Substitutions in a nanobody against ribonuclease VapC

The target was ribonuclease VapC from Burkholderiaceae.

Target sequence: MTVAAPNRFAVDSNVVVYLFSNDAAKADKAEALMACERSNPVISTQVMNEVTLVVSRKMGLSWPEIESILEDVEVLCEVVPLTLEVHKEARRVAAHYGFRFYDSCIIAFALLNDCDVLYSEDMHHGQVIFDRLTVVNPFL

Starting nanobody, numbered sequentially along the chain: QLQLVESGGGLVQAGGSMRLSCAASRNIDHAIVGWHRQAPGKQRELVAKILKGYKDYADSVKGRFTISRDNTKNTVYLQMNSLKVEDTAVYYCAAFVLSEGWLYWGQGTQVTVSS

In silico complex, binder last:
């Protein structure tokens, strides 16, 4: 019996920015994750902010180049704004699990966007949240 | 669907130069394009990559290799100067098309550097 691949998953900024990294091993894994045929990657506007900082500061690209890359990311991913409701759920997650508040925000975002999986490098691999969300480190 | 075809490989003496070409079947300006190489018995490694105006290189080739593109020909180049026997490998072009989320590979071209 095989476990079905997730149809809808959230991706933390630390995974998405590896697409633009010079760390070839991490970049290859990020590319493979995003290249899944049945994937529906979901990212927050905060992830878009982090991508913008990487491509502008580290890569030194012009604003027309940056805007073109961001438009491509918007096609690749479902981009969802952060809301007050996400913040309220993050408080519940932090209170229940004791995670750092920023991590709780990312988890809350994934929960409220009906994701089955959250891909992140910086969280505990395999953690299951409220029996609904599994945190996966794609680099292990 | 995107097809990538490498060309320009062959035999060259150490210290020589060679230019590889990666011809794409359609526009690849919106792709992260990389040259990879695999020497006999070794793992494939990234040599150089280009995204828009950004270029980056493996430490082993910095100063000797230059990646570039000509969008009018849908072609990415790898100019290899001061070639060493250690540069002997099959060279592959790969393109990750950002908006599609899909990684495409060419079939490779052999580069052999003789002493």
């Amino acid at each position: 019996m095989t476990v079905a691949a997730p149809n809808r998953f959230a991706v933390d900024s630390n995974v998405v920015v590896y697409l633009f990294s010079n760390d070839a091993a991490k970049a290859d894994k990020a590319e493979a994750l995003m290249a899944c045929e049945r994937s529906n990657p979901v990212i927050s506007t905060q992830v878009m902010n982090e991508v913008t900082l990487v491509v502008s500061r580290k890569m030194g690209l012009s604003w027309p180049e940056i805007e073109s890359i961001l438009e491509d990311v918007e096609v690749l991913c479902e981009v969802v704004p952060l809301t007050l409701e996400v913040h309220k759920e993050a408080r519940r997650v932090a209170a229940h699990y004791g995670f750092r508040f920023y991590d709780s925000c990312i988890i809350a975002f994934a929960l409220l966007n009906d994701c089955d999986v959250l891909y992140s490098e910086d969280m505990h691999h395999g953690q299951v949240i409220f029996d609904r969300l599994t945190v996966v480190n794609p680099f292990l | 669907q995107l097809q990538l075809v490498e060309s320009g490989g062959g035999l060259v003496q150490a210290g020589g130069s060679m230019r590889l070409s990666c011809a794409a079947s359609r526009n690849i300006d919106h792709a992260i394009v990389g040259w990879h190489r695999q020497a006999p018995g070794k793992q494939r490694e990234l040599v150089a990559k280009i995204l828009k105006g950004y270029k980056d290189y493996a430490d082993s080739v910095k100063g000797r290799f230059t990646i570039s593109r000509d969008n009018t020909k849908n072609t990415v180049y790898l100019q290899m100067n001061s070639l060493k026997v250690e540069d002997t490998a099959v060279y592959y072009c790969a393109a990750f098309v950002l908006s599609e989320g899909w990684l495409y590979w060419g079939q490779g071209t052999q580069v052999t550097v003789s002493s």

Nobody measured binding here; all structures and outcomes came from a structure prediction model.

1. The first step put isoleucine in place of Gly101 in the binder's CDR3. Predicted binding declined sharply. The glycine had made a backbone-to-backbone hydrogen bond with target Ala35, and the variant could not be placed reliably. A branched side chain may have prevented that close approach.

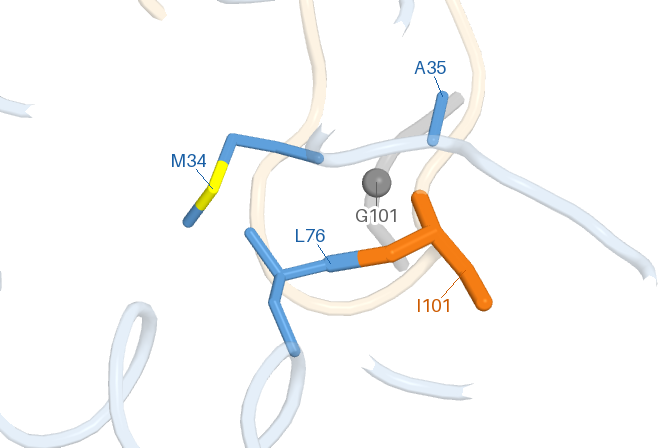
Isoleucine (orange) in place of Gly101 (gray), with target Met34, Ala35 and Leu76 in blue. Throughout, dashed lines are the polar contacts of just the one model drawn; only those that persist from model to model count as bonds in the text.

2. Honestly, tyrosine in place of Gly53 in CDR2 looked like a big setback in the prediction. The glycine backbone had hydrogen-bonded to target Glu65, while the variant had no convincing binding mode. My guess is that the ring was too bulky beside that helix.

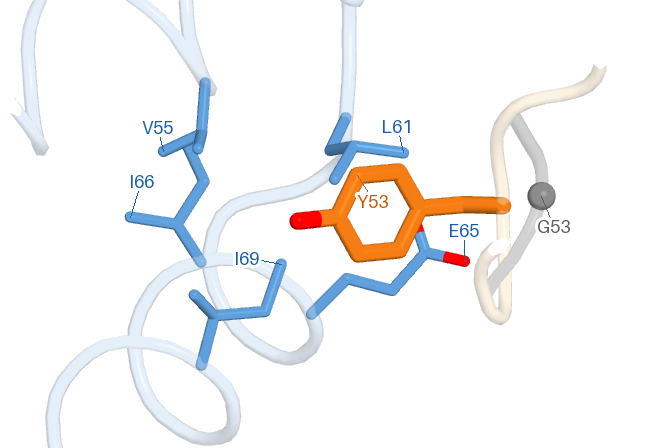
Tyrosine in place of Gly53, overlaid on the earlier pose, with target Val55, Leu61, Glu65, Ile66 and Ile69.

3. Modelling placed isoleucine in place of Leu51 in CDR2 above the start, making it the best design so far. Leucine had packed against target Phe20, Met59 and Ile69. Isoleucine gave up Ile69, but the binder's Ile32 now reached Phe20 too. Moving the side-chain branch may have let the two loops fit better around that ring.

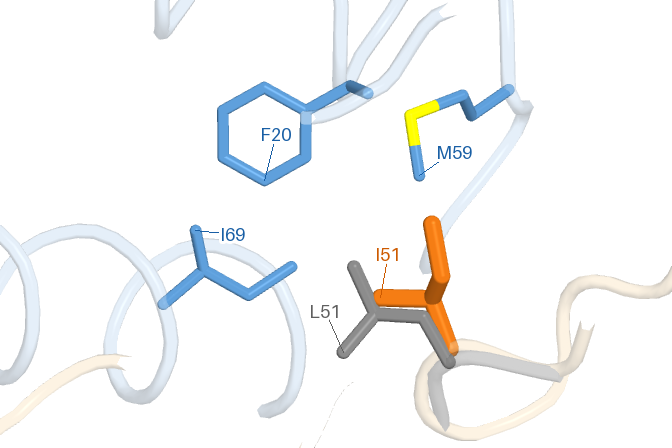
Isoleucine in place of Leu51, with target Phe20, Met59 and Ile69.

4. With Ile51 carried forward, CDR1 received asparagine in place of His30. The computed outcome was a steep decline. Histidine had both rested against target Asp72 and hydrogen-bonded to it. Asparagine can donate hydrogen bonds too, but perhaps lacked the reach; its complex was too uncertain to tell.

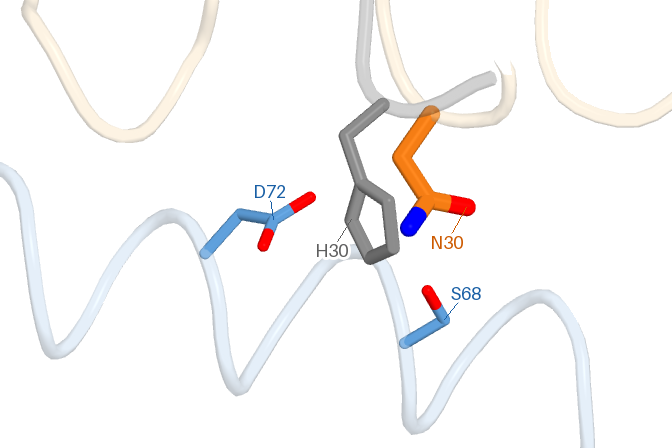
Asparagine in place of His30, overlaid on the earlier pose, with target Ser68 and Asp72.

5. Frankly, histidine in place of Ser99 in CDR3 looked far worse in the model than the best design so far. Serine had tucked against target Asp72 and Val75, and no dependable pose emerged with histidine. That helix face probably left little room for a ring.

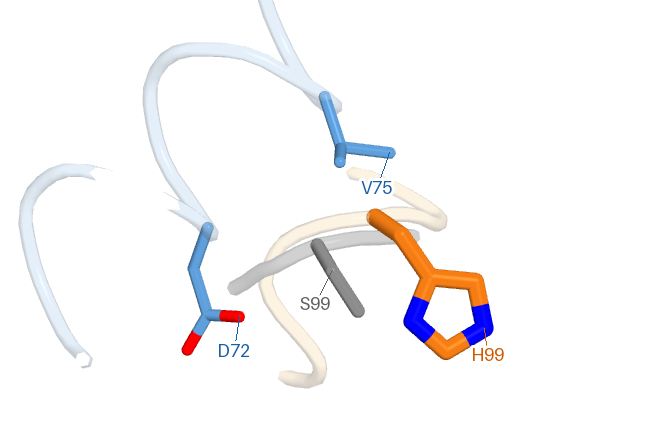
Histidine in place of Ser99, overlaid on the earlier pose, with target Asp72 and Val75.

6. With aspartate in place of Tyr54 in CDR2, the prediction fell far below the best design so far. Tyrosine had lain against target Met59, whereas the variant's position was uncertain. A short, charged side chain was presumably a poor partner for a greasy methionine.

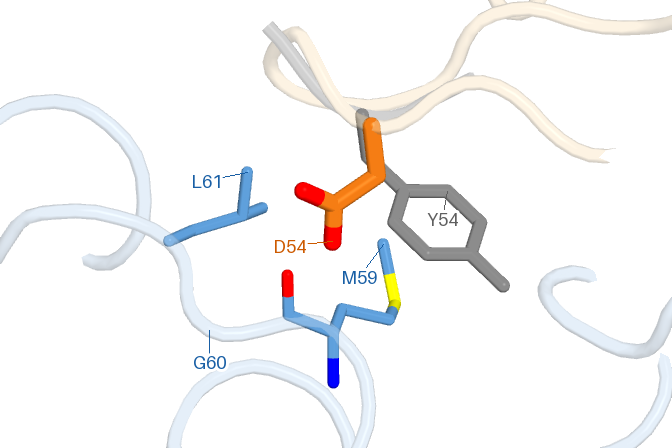
Aspartate in place of Tyr54, overlaid on the earlier pose, with target Met59, Gly60 and Leu61.

7. The next substitution was serine in place of Gly101 in CDR3. Predicted binding dropped heavily, with no trustworthy complex. In the Ile51 design, glycine only grazed target Met34, Ala35 and Leu76, so lost contacts explained little. Since serine and isoleucine both fared badly, the loop may have needed a backbone shape that suits glycine.

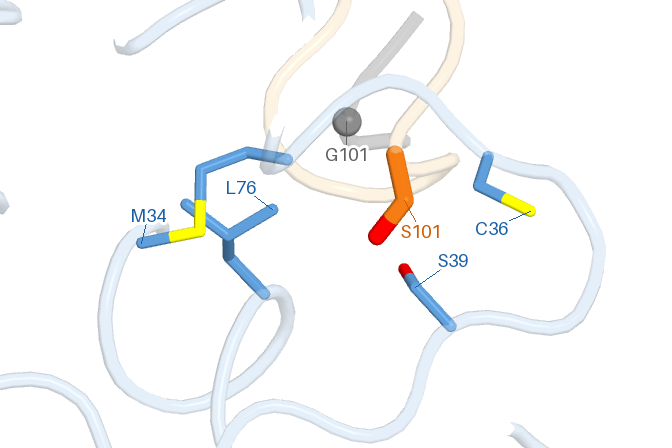
Serine in place of Gly101, with target Met34, Cys36, Ser39 and Leu76.

8. Tyrosine in place of Gly53, now alongside Ile51, again looked like a long step backward in the model. Glycine had still held its backbone hydrogen bond to target Glu65, and the variant found no settled position. The nearby substitution apparently made no extra room.

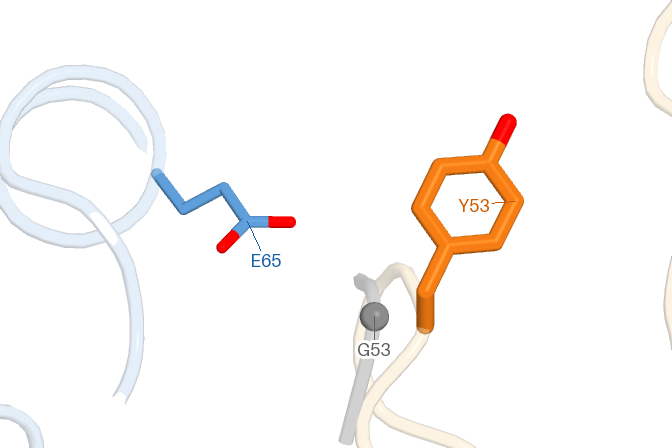
Tyrosine in place of Gly53, overlaid on the earlier pose, with target Glu65.

9. The prediction for tyrosine in place of Lys52 in CDR2 came out about level with the best design so far. Like lysine, tyrosine contacted target Glu65 and Ile69 and hydrogen-bonded to Ser68. It added packing against Ser68, while binder Gly53 lost its bond to Glu65. Those effects may have cancelled, and lysine stayed.

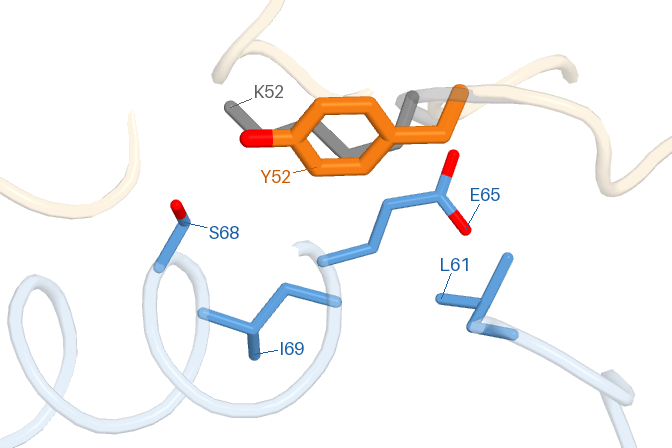
Tyrosine in place of Lys52, with target Leu61, Glu65, Ser68 and Ile69.

10. CDR2 then received serine in place of Gly53. The outcome was a large improvement in predicted binding, and this became the best design so far. Serine kept the backbone hydrogen bond to target Glu65 and added one from its side chain, while binder Lys52 gained contact with target Leu61. A small hydroxyl-bearing residue probably reached the carboxylate without the crowding suspected for tyrosine.

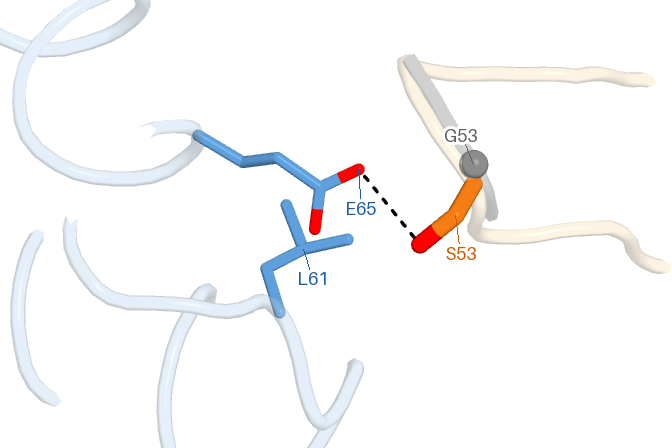
Serine in place of Gly53, with target Leu61 and Glu65.

11. Honestly, glutamine in place of Tyr54, on the design carrying Ile51 and Ser53, looked like a major loss in the model. The ring that had covered target Met59 was gone, and no reliable pose remained. Glutamine is neutral, so missing hydrophobic surface seemed a better explanation than charge for both this result and aspartate's.

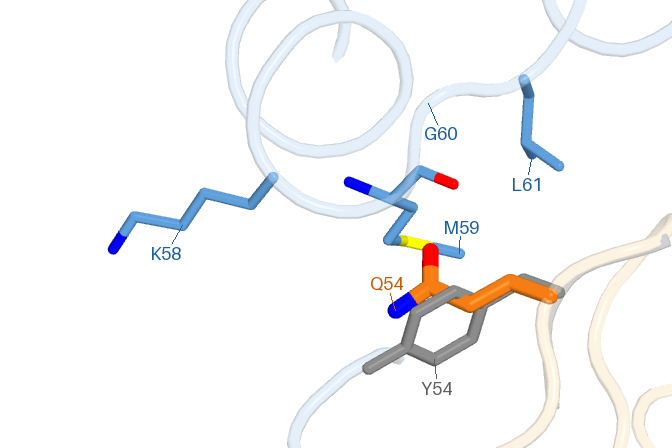
Glutamine in place of Tyr54, overlaid on the earlier pose, with target Lys58, Met59, Gly60 and Leu61.

12. Modelling of arginine in place of Ser53 put it far below the best design so far. Arginine traded serine's hydrogen bonds to target Glu65 for a salt bridge, bonded to the Gly60 backbone and touched Leu61. Over in CDR3, however, Leu98 lost target Phe20 and Trp102 lost target Ala35. Accommodating the long side chain may have loosened the rest of the interface.

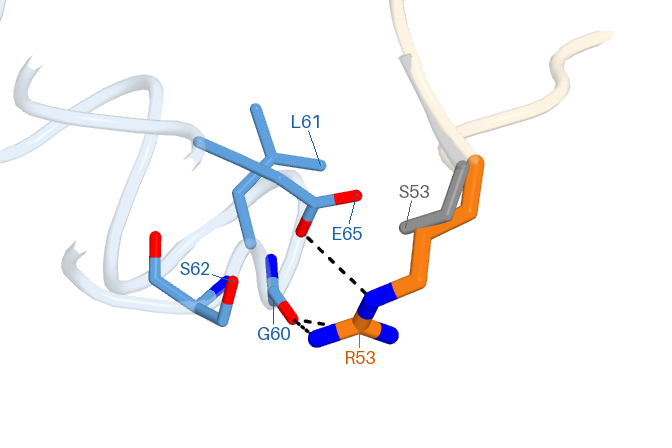
Arginine in place of Ser53, with target Gly60, Leu61, Ser62 and Glu65.

13. This step put isoleucine in place of Lys52. Expected binding fell steeply. Isoleucine still met target Glu65 and Ile69, but lost Leu61 and could not hydrogen-bond to Ser68. Binder Ser53 also lost its backbone bond to Glu65, and Trp102 parted from target Ala35. A new contact between framework Leu46 and target Asn22 evidently did not compensate.

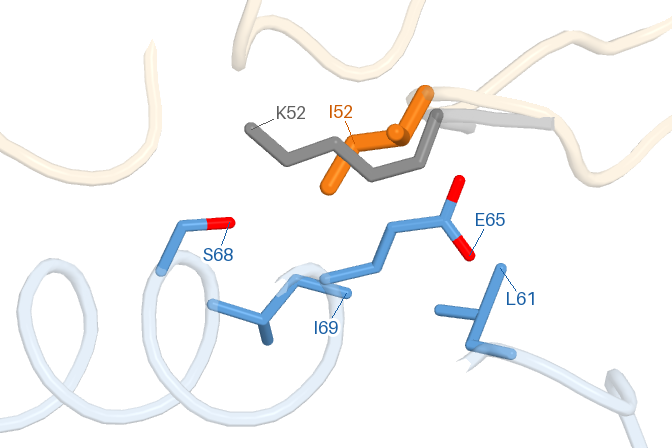
Isoleucine in place of Lys52, with target Leu61, Glu65, Ser68 and Ile69.

14. Frankly, alanine in place of Ile51 looked much worse in the prediction. Alanine kept target Phe20 but lost Met59, and the nanobody shifted. Its His30 packed against target Val75 instead of Asp72, its Lys49 gained a bond to the target Leu19 backbone, and its Lys52 exchanged packing on target Leu61 and Glu65 for a salt bridge to Glu71. Hydrophobic bulk at position 51 probably held the binder in register.

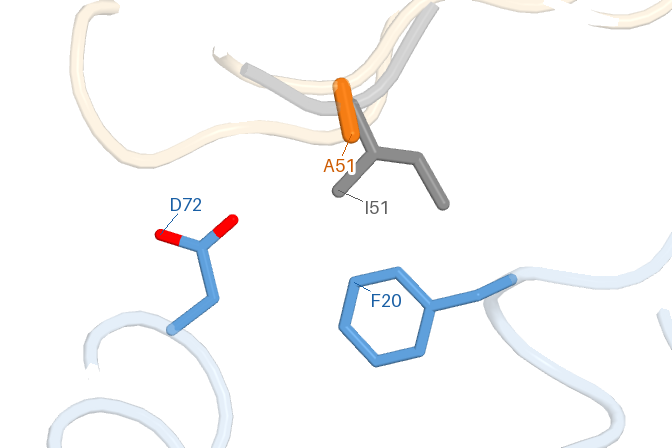
Alanine in place of Ile51, with the old binder overlaid on the new pose beside target Phe20 and Asp72.

15. With glycine in place of Lys52, predicted binding ranked below the best design so far. Lysine's packing and its bond to target Ser68 gave way to a faint brush with Glu65, though binder His30 picked up contact with Ser68. The penalty was milder than isoleucine's, perhaps because glycine left the neighbouring Ser53 bonds intact.

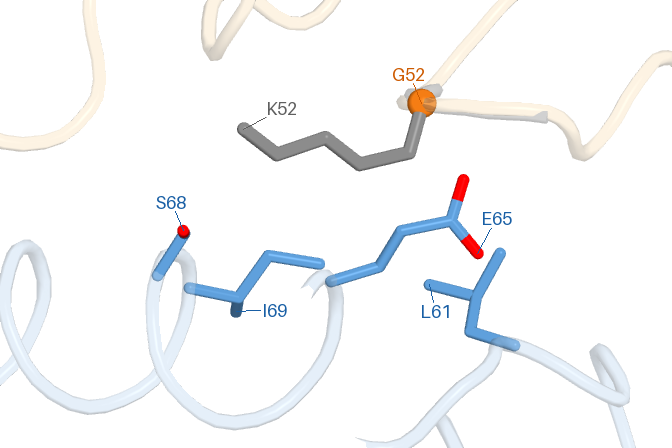
Glycine in place of Lys52, with target Leu61, Glu65, Ser68 and Ile69.

16. CDR3 received histidine in place of Ser99, this time with Ser53 present. The computed outcome was again a severe decline. Serine had still sat against target Asp72 and Val75, and the variant's placement was unresolved. A better CDR2 apparently could not offset the suspected crowding here.

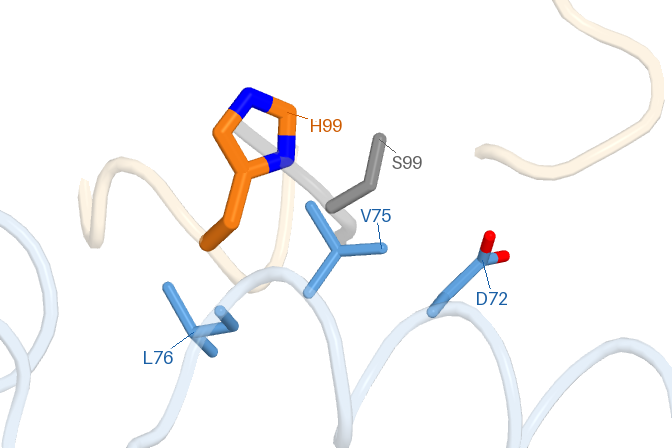
Histidine in place of Ser99, overlaid on the earlier pose, with target Asp72, Val75 and Leu76.

17. Honestly, arginine in place of Trp102 in CDR3 looked like an improvement in predicted binding, and it was kept. Tryptophan had leaned on target Ala35 and Glu37, whereas arginine made no persistent target contact, so the contacts did not explain the gain. Longer-range attraction to acidic target residues was a possibility, but only a guess.

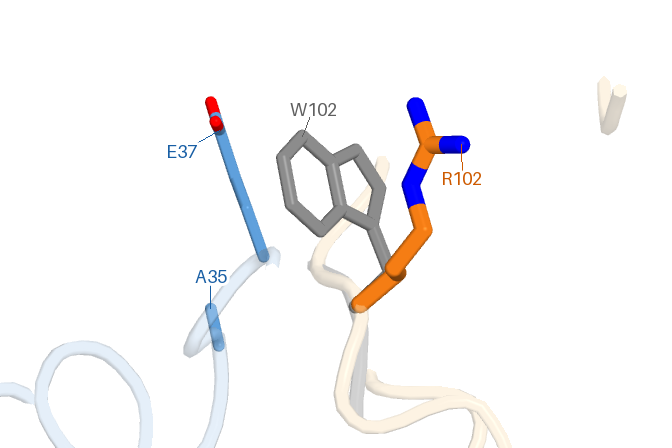
Arginine in place of Trp102, with target Ala35 and Glu37.

The best design overall carried Ile51, Ser53 and Arg102. It was predicted to bind far better than the start, and its interface was modelled with confidence.

Final sequence: QLQLVESGGGLVQAGGSMRLSCAASRNIDHAIVGWHRQAPGKQRELVAKIIKSYKDYADSVKGRFTISRDNTKNTVYLQMNSLKVEDTAVYYCAAFVLSEGRLYWGQGTQVTVSS

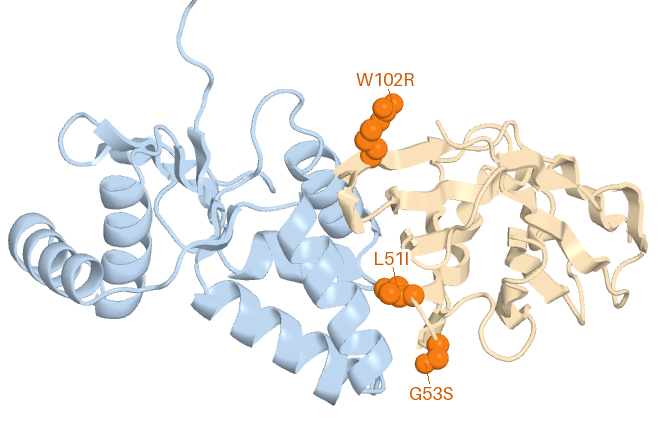
The whole final complex, with the target pale blue, the binder pale orange and side chains that differ from the start as orange spheres.

For this target, the predictions favored a CDR2 that combined hydrophobic packing with well-placed hydrogen bonds. Position 51 needed aliphatic bulk against target Phe20 and Met59, with isoleucine ahead of leucine, and position 54 did best with its aromatic ring on Met59. Position 52 suited a long side chain able to pack along the helix and bond to target Ser68, as lysine and tyrosine both did. Position 53 preferred a small donor, serine, for target Glu65.

Elsewhere, the model favored His30 on target Asp72, a small Ser99 against Asp72 and Val75, glycine at 101, and arginine over tryptophan at 102. Binder Ile32, Phe96 and Leu98 added packing around target Leu19 and Phe20, while Leu46, Lys49 and Asp56 met the target stretch from Ser21 to Ala24, though none of these was varied. The predictions argued against bulky residues at 53 or 99, a side chain at 101, alanine at 51, losing the hydrogen bond at 52, and trading the rings at 30 or 54 for smaller polar groups.